Q: The target is an ArsR family transcriptional regulator from Thermoprotei: MRVLGKVERLRILALLRRRPMYVSEIARMLGMPYPLVHLHLKAMERVGLVESRYEMVTGARPHVRRYYRARDFRIVITPDLIARLAGGEGGEG

The starting antibody Fv, with heavy (HC) and light (LC) chains each numbered sequentially, is: VH: EVQLVESGGGLVQPGRSLTLSCGASGFTFSDYDMHWVRQAPGKGLEWVSGIVGSGRSTGYADSVKGRFIISRDNAKNSLYLHMRSLTAEDTALYYCAKEYYEDSDFDPADAYWGQGTLVTVSS VL: QSVLTQPPSVSAAPGQKVAISCSGSTSKTGDQIFSWYQQFPGTAPKLLLYDDDLRASGIPDRFSGSKSGTSATLGITGLQTGDEAVYFCSTWDANLGRWLFGGGTKLTVL

The two are predicted to dock like this:
Amino acid sequence: MRVLGKVERLRILALLRRRPMYVSEIARMLGMPYPLVHLHLKAMERVGLVESRYEMVTGARPHVRRYYRARDFRIVITPDLIARLAGGEGGEG
Amino acid sequence: EVQLVESGGGLVQPGRSLTLSCGASGFTFSDYDMHWVRQAPGKGLEWVSGIVGSGRSTGYADSVKGRFIISRDNAKNSLYLHMRSLTAEDTALYYCAKEYYEDSDFDPADAYWGQGTLVTVSS
Amino acid sequence: QSVLTQPPSVSAAPGQKVAISCSGSTSKTGDQIFSWYQQFPGTAPKLLLYDDDLRASGIPDRFSGSKSGTSATLGITGLQTGDEAVYFCSTWDANLGRWLFGGGTKLTVL
């Protein structure tokens, strides 16, 4: 579980538990730089915690967007972990 | 269509302060991370500072940390760089740059840099 | 200040191909995302490639990117005299929390 040793990754997974999201949405919701969020998502995708897909966005100007969703997995959540996530404490991975 | 216009550069003496501005148009400014990148004459590119779209998080290069402050005003579509304690090593062309997002609704391929504003620090 | 390593210059004849390398050894994420920029004299840098190998809008497919380990490569085929420029790589360094640029590679088309 070394990939989950970073608090930012746990925060991203918590958002993705609710619904799939674009990298830019996650970055805005967490107040994190886009490239940092993207790097975390690629690391988690490599080990199978999340997956990405491209979506055709239709309208006046059709284009393609990339989004992520959490895969099925189990995480052990403790009160100490919850307190750290709520307090914004950083981890090291 | 996307436009970034830097201003506020000029000749200043060492130890003085200067504020750079960047006016943005042609995209939803508040959606994008913004950066200052500088290029000393005849040299390469150096990232100076960045700020997330909401303004909640910022970053700085070690060479400017503690001396420079990045900020943004999303209501005015404006990015700022407040520079203090300037030295000759800060002499450069300063670019305002919009981050590239592949998942943007508007311009998925558009990273855009302005033309820059020149800061010369000389006694 | 950390700088990504690029060769200072490369050259080739029109119609040939070149590869420009970029390496950084300081990231501990195990995964780095590279961008490439083109700069002509007197102009702002222009994005060529992002996310390692995706081309920016309007960039022809003779510009390509690849990554192996902590190293990235910009490939240019079918060289034209109009490709003569300085090429910079860039990556996000998670340890430093900032963007890094390479020193730039001057491409000469002879």

A: Every structure and effect described here comes from prediction rather than measurement.

Q: The first trial puts arginine in place of HC Val52, which packs against target Met32 and Pro33, and alanine in place of LC Asp31, which forms a salt bridge with target Arg46. What happens?

A: Predicted affinity falls sharply, and the starting design remains the parent. No reliable pose emerges. Putting a charge on a nonpolar patch and removing a salt bridge could each contribute.

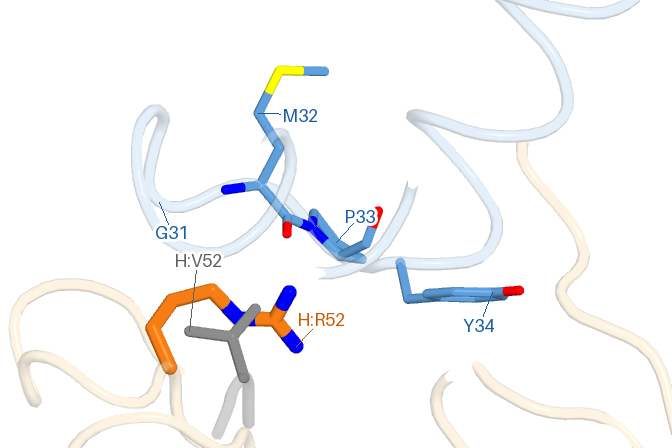
Arginine in place of HC Val52, near target Met32 and Pro33, with the old side chain gray, the new orange and target residues blue. The close-ups each come from a single predicted structure, whose polar contacts are dashed; the text goes by what most predictions agree on, which may be fewer bonds.

Q: What about methionine in place of HC Ser104, which grazes target His63 and Arg65?

A: The predicted effect is neutral, so the parent stays. Methionine also brushes target Ser24, but seems to find nothing to pack firmly against.

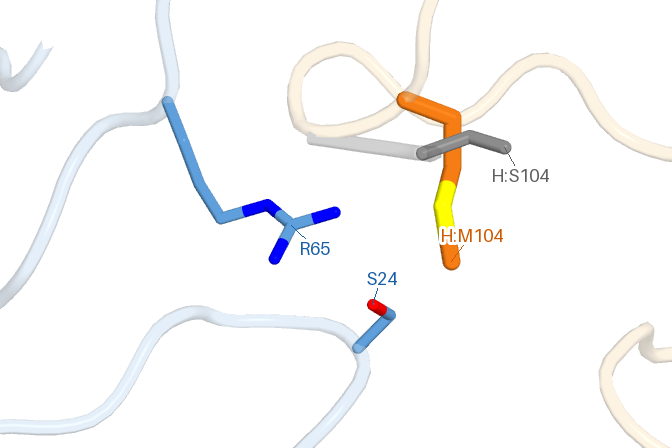
Methionine in place of HC Ser104, with target Ser24 and Arg65.

Q: Next come isoleucine in place of HC Val52, beside target Met32 and Pro33, and threonine in place of HC Glu102, which packs and forms a salt bridge with target Arg66.

A: This pair outperforms in silico and becomes the parent. Ile52 packs on target Gly31 and Pro33, while Thr102 hydrogen-bonds to target Tyr34. HC Glu99 gains contact with target Pro35 and HC Asp105 with target Val64, though LC Asp52 loses its salt bridge to target Lys42. Closer fit may outweigh the lost charge pairs, but neither substitution can be credited alone.

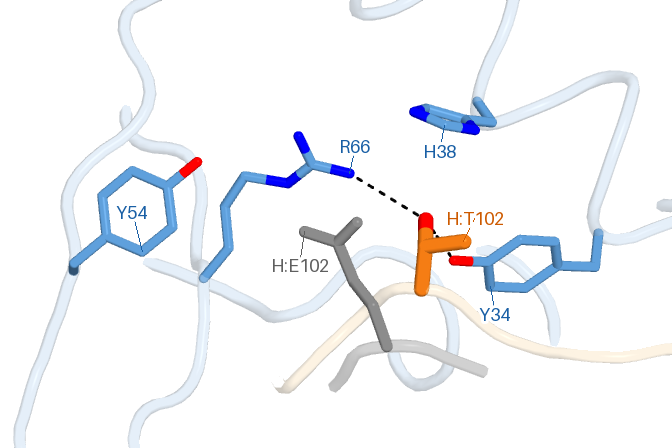
Threonine in place of HC Glu102, with target Tyr34, His38, Tyr54 and Arg66.

Q: And lysine in place of HC Glu99, which rests on target Pro35, with phenylalanine in place of HC Tyr100, which skims target Tyr34?

A: The predicted effect is negative, and both are dropped. Lys99 hardly reaches Pro35, and Phe100 has no lasting contact. HC Asp31 gains a salt bridge to target Arg28, but HC Tyr101 loses target Ser24 and HC Asp105 loses target Val64. The substitutions may together unsettle the third HC loop.

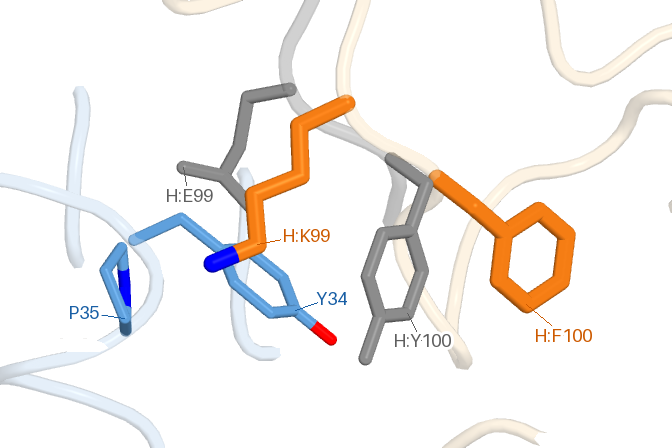
Lysine in place of HC Glu99 and phenylalanine in place of HC Tyr100, with target Tyr34 and Pro35.

Q: How does lysine fare in place of LC Asn95, which lightly touches target Glu92?

A: Predicted affinity holds level, leaving the parent unchanged. Lysine makes no stable contact despite its opposite charge, perhaps because Glu92 lies in a glycine-rich, probably mobile tail.

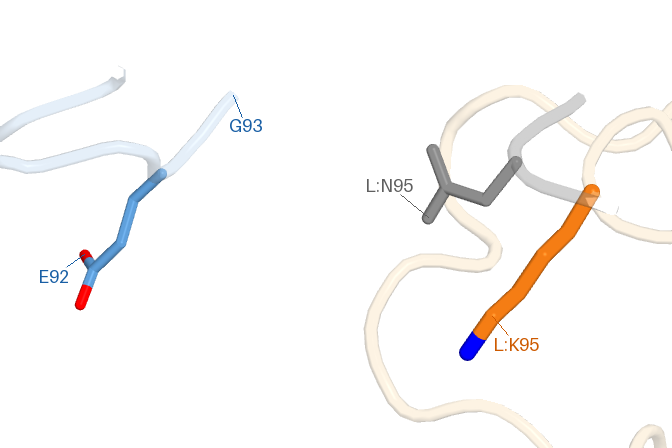
Lysine in place of LC Asn95, with target Glu92 and Gly93.

Q: LC Asp31 now packs on target Ala43, pairs with Arg46 and lies near the like-charged Glu92. What does glutamate do in its place?

A: It matches the parent in silico and is not kept. Glutamate still packs on Ala43 but pairs with target Arg9 instead, apparently trading one salt bridge for another.

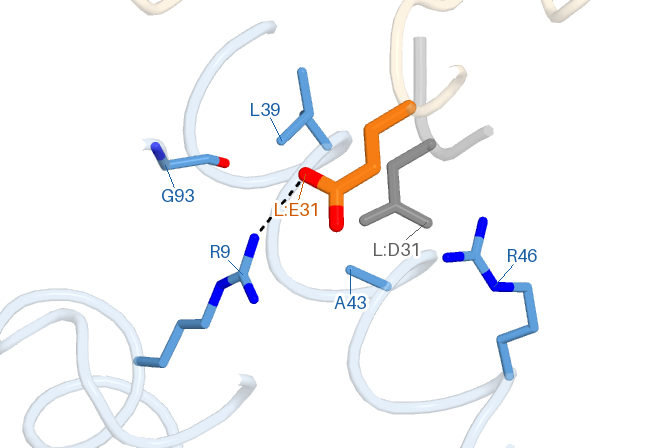
Glutamate in place of LC Asp31, with target Arg9, Ala43 and Arg46.

Q: HC Asp103 packs on target Tyr22 and Ser24, hydrogen-bonding to Ser24 and to the backbone of Val23, Ser24 and Arg66. What follows from leucine in its place, plus threonine in place of LC Gln32, which grazes target Leu39?

A: The variant badly underperforms in silico and is discarded. Its pose is too uncertain to read. Leucine's side chain cannot accept hydrogen bonds, a likely cause, though the LC substitution may contribute.

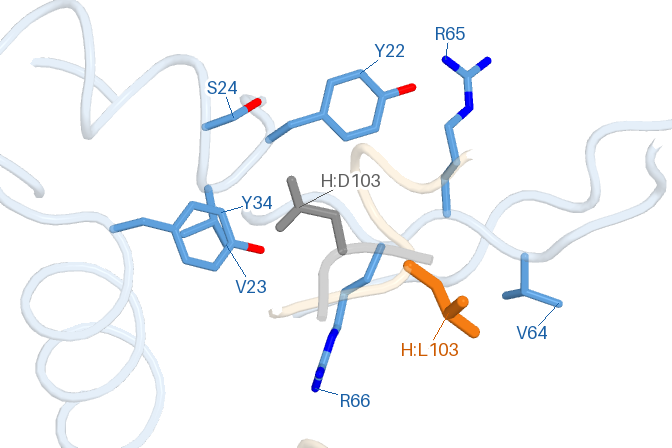
Leucine in place of HC Asp103, with target Tyr22, Val23, Ser24 and Arg66.

Q: Another trial has methionine in place of that same HC Asp103 and tryptophan in place of HC Tyr100, at the fringe of target Tyr34.

A: A steep fall in predicted affinity rules the pair out, and no dependable pose appears. Methionine is flexible but probably cannot reproduce aspartate's polar bonds. Tryptophan's bulk could also matter.

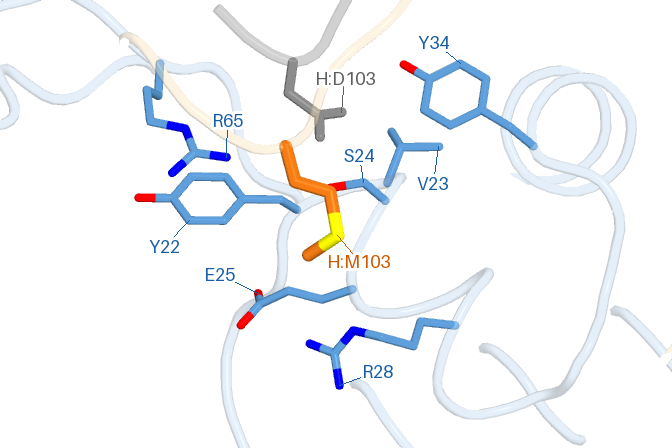
Methionine in place of HC Asp103, laid onto the parent's pose, with target Tyr22, Val23 and Ser24.

Q: What of tyrosine in place of HC Asp103, with threonine in place of LC Asn95, which brushes target Glu92?

A: The predicted effect is strongly negative, so the parent stands. Again the binder cannot be placed reliably. Tyrosine has a hydroxyl, but its ring probably holds it too far out. Losing Asp103 is common to these three trials, although it is never changed alone.

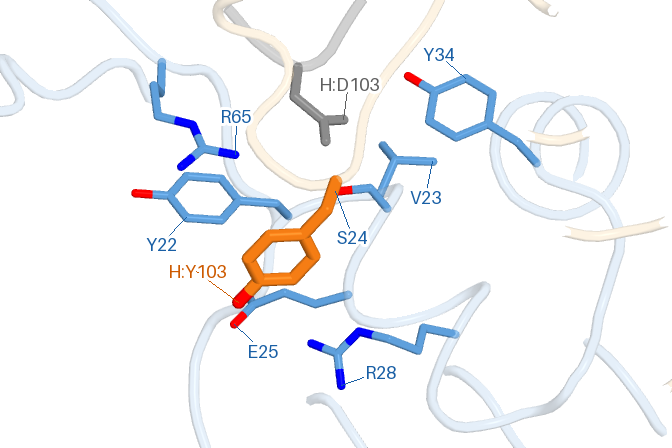
Tyrosine in place of HC Asp103, laid onto the parent's pose, with target Tyr22, Val23 and Ser24.

Q: HC Phe106 packs against target Arg61 and His63. What happens with arginine in its place?

A: Predicted affinity rises, making this the parent. Arginine keeps only the His63 contact, and LC Lys67 comes near the like-charged target Arg46. These contacts do not explain the gain.

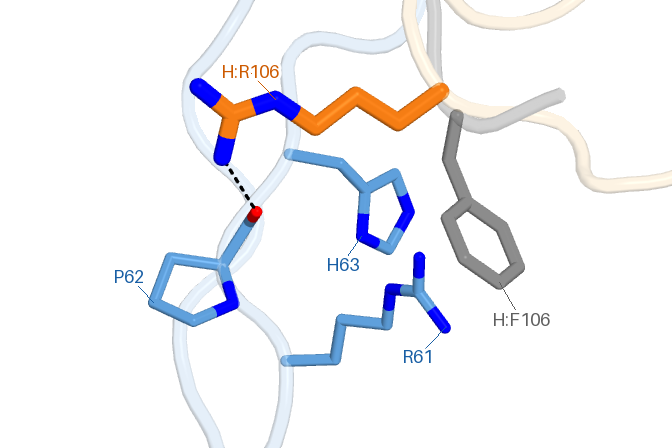
Arginine in place of HC Phe106, with target Arg61, Pro62 and His63.

Q: And leucine in place of LC Ala94, which sits against target Leu39?

A: The predicted effect is positive, and the substitution is carried forward. Leucine packs on target Lys6, Leu36, Leu39 and His40. It probably fills a largely nonpolar patch that alanine leaves open, outweighing a salt bridge that LC Asp31 had made with target Arg9 and now loses.

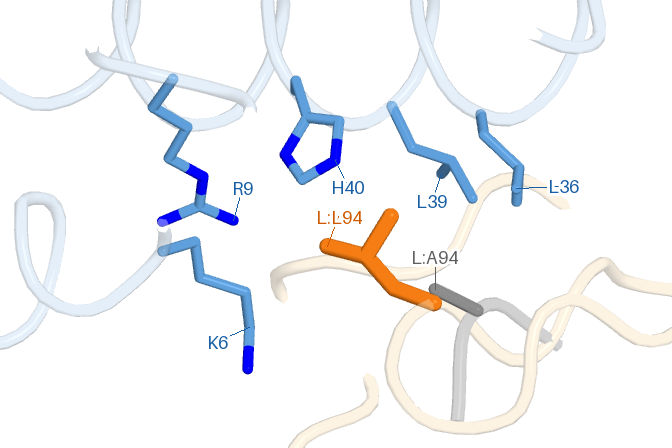
Leucine in place of LC Ala94, with target Lys6, Leu36, Leu39 and His40.

Q: LC Lys28 has no regular contact with the target. Does asparagine in its place matter?

A: Predicted affinity is about the same, and the parent is retained. Asparagine stays clear of the target too, which probably explains why.

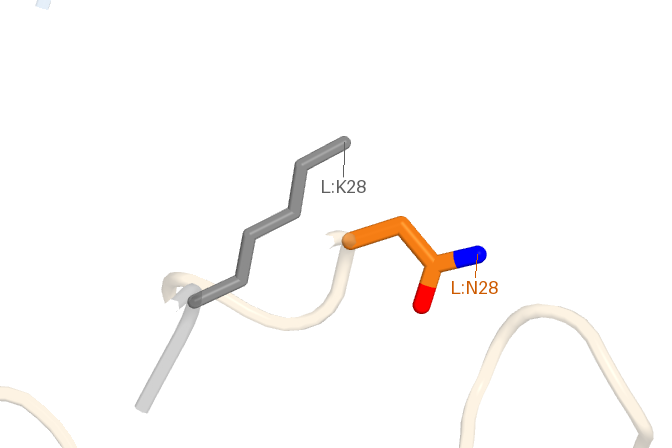
Asparagine in place of LC Lys28, with the old binder laid onto the new pose and no target residue close enough to draw.

Q: How about asparagine in place of LC Gly97, which just reaches target Leu36?

A: It ties with the parent in silico and is set aside. Asparagine grazes target Pro33 and Leu36. LC Trp92 gains packing on target Pro33 and Leu39 while LC Leu94 loses Leu36, so the changes may cancel.

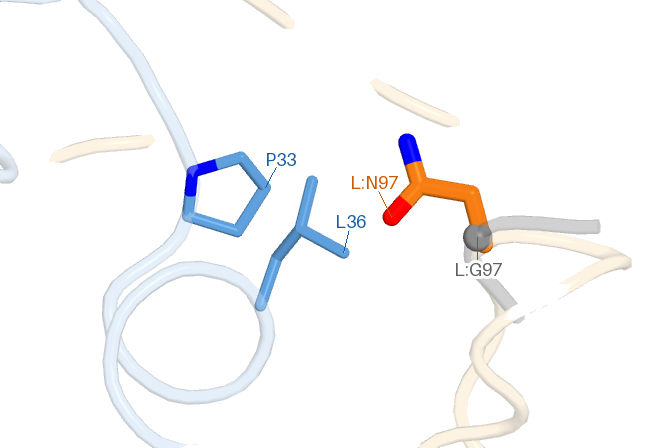
Asparagine in place of LC Gly97, with target Pro33 and Leu36.

Q: What does aspartate do in place of HC Pro108, which makes no persistent target contact?

A: The predicted effect is negligible, so proline stays. Aspartate finds no partner either, suggesting that added negative charge does little away from the target.

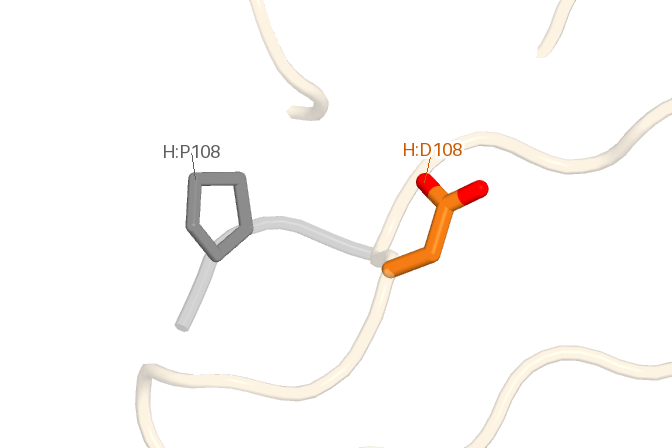
Aspartate in place of HC Pro108, with the old binder laid onto the new pose and no target residue close enough to draw.

Q: And leucine in place of HC Arg56, which skims target Arg28 and Gly31?

A: Predicted affinity hardly moves, and the parent is kept. Leucine loses those faint contacts, which apparently contribute little.

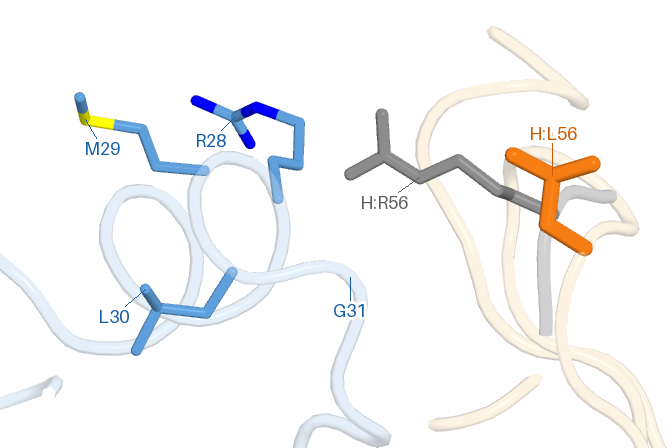
Leucine in place of HC Arg56, with target Arg28 and Gly31.

Q: Which design comes out best overall?

A: The one carrying HC Ile52, Thr102 and Arg106 with LC Leu94. It far outperforms the start in silico, although its predicted interface is only moderately certain.

Its sequence is: VH: EVQLVESGGGLVQPGRSLTLSCGASGFTFSDYDMHWVRQAPGKGLEWVSGIIGSGRSTGYADSVKGRFIISRDNAKNSLYLHMRSLTAEDTALYYCAKEYYTDSDRDPADAYWGQGTLVTVSS VL: QSVLTQPPSVSAAPGQKVAISCSGSTSKTGDQIFSWYQQFPGTAPKLLLYDDDLRASGIPDRFSGSKSGTSATLGITGLQTGDEAVYFCSTWDLNLGRWLFGGGTKLTVL

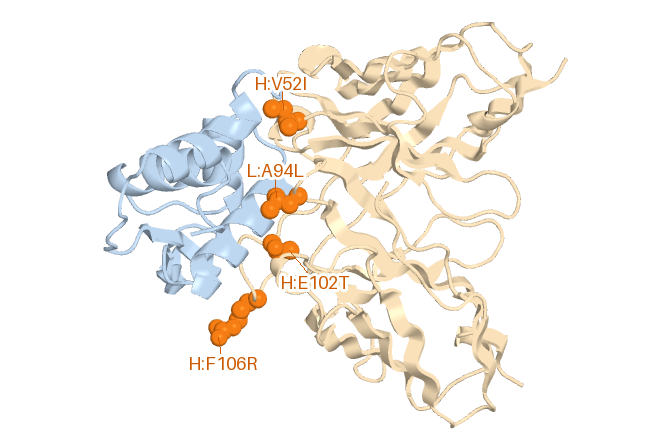
The whole final complex, with the target pale blue, the binder pale orange and side chains that differ from the start as orange spheres.

Q: What does this target want from a binder?

A: The predictions favor a short hydrogen-bond acceptor, aspartate, at HC 103 against target Val23 and Ser24. Around it, HC Tyr101 packs on target Ser24 and Tyr34, while HC Asp33 and the small, polar HC Thr102 hydrogen-bond to Tyr34.

They also favor nonpolar cover from target Pro33 to Leu39, supplied by HC Ile52 and LC Ile33, Trp92 and Leu94. Either acidic side chain suits LC 31, near target Arg9 and Arg46. Arginine is preferred to phenylalanine at HC 106, for unclear reasons.

The predictions argue against bulky or nonpolar replacements for HC Asp103, positive charge at HC 52 or 99, and removing the acid at LC 31, though all that evidence comes from paired substitutions. Changes that only graze or miss the target offer little expected gain.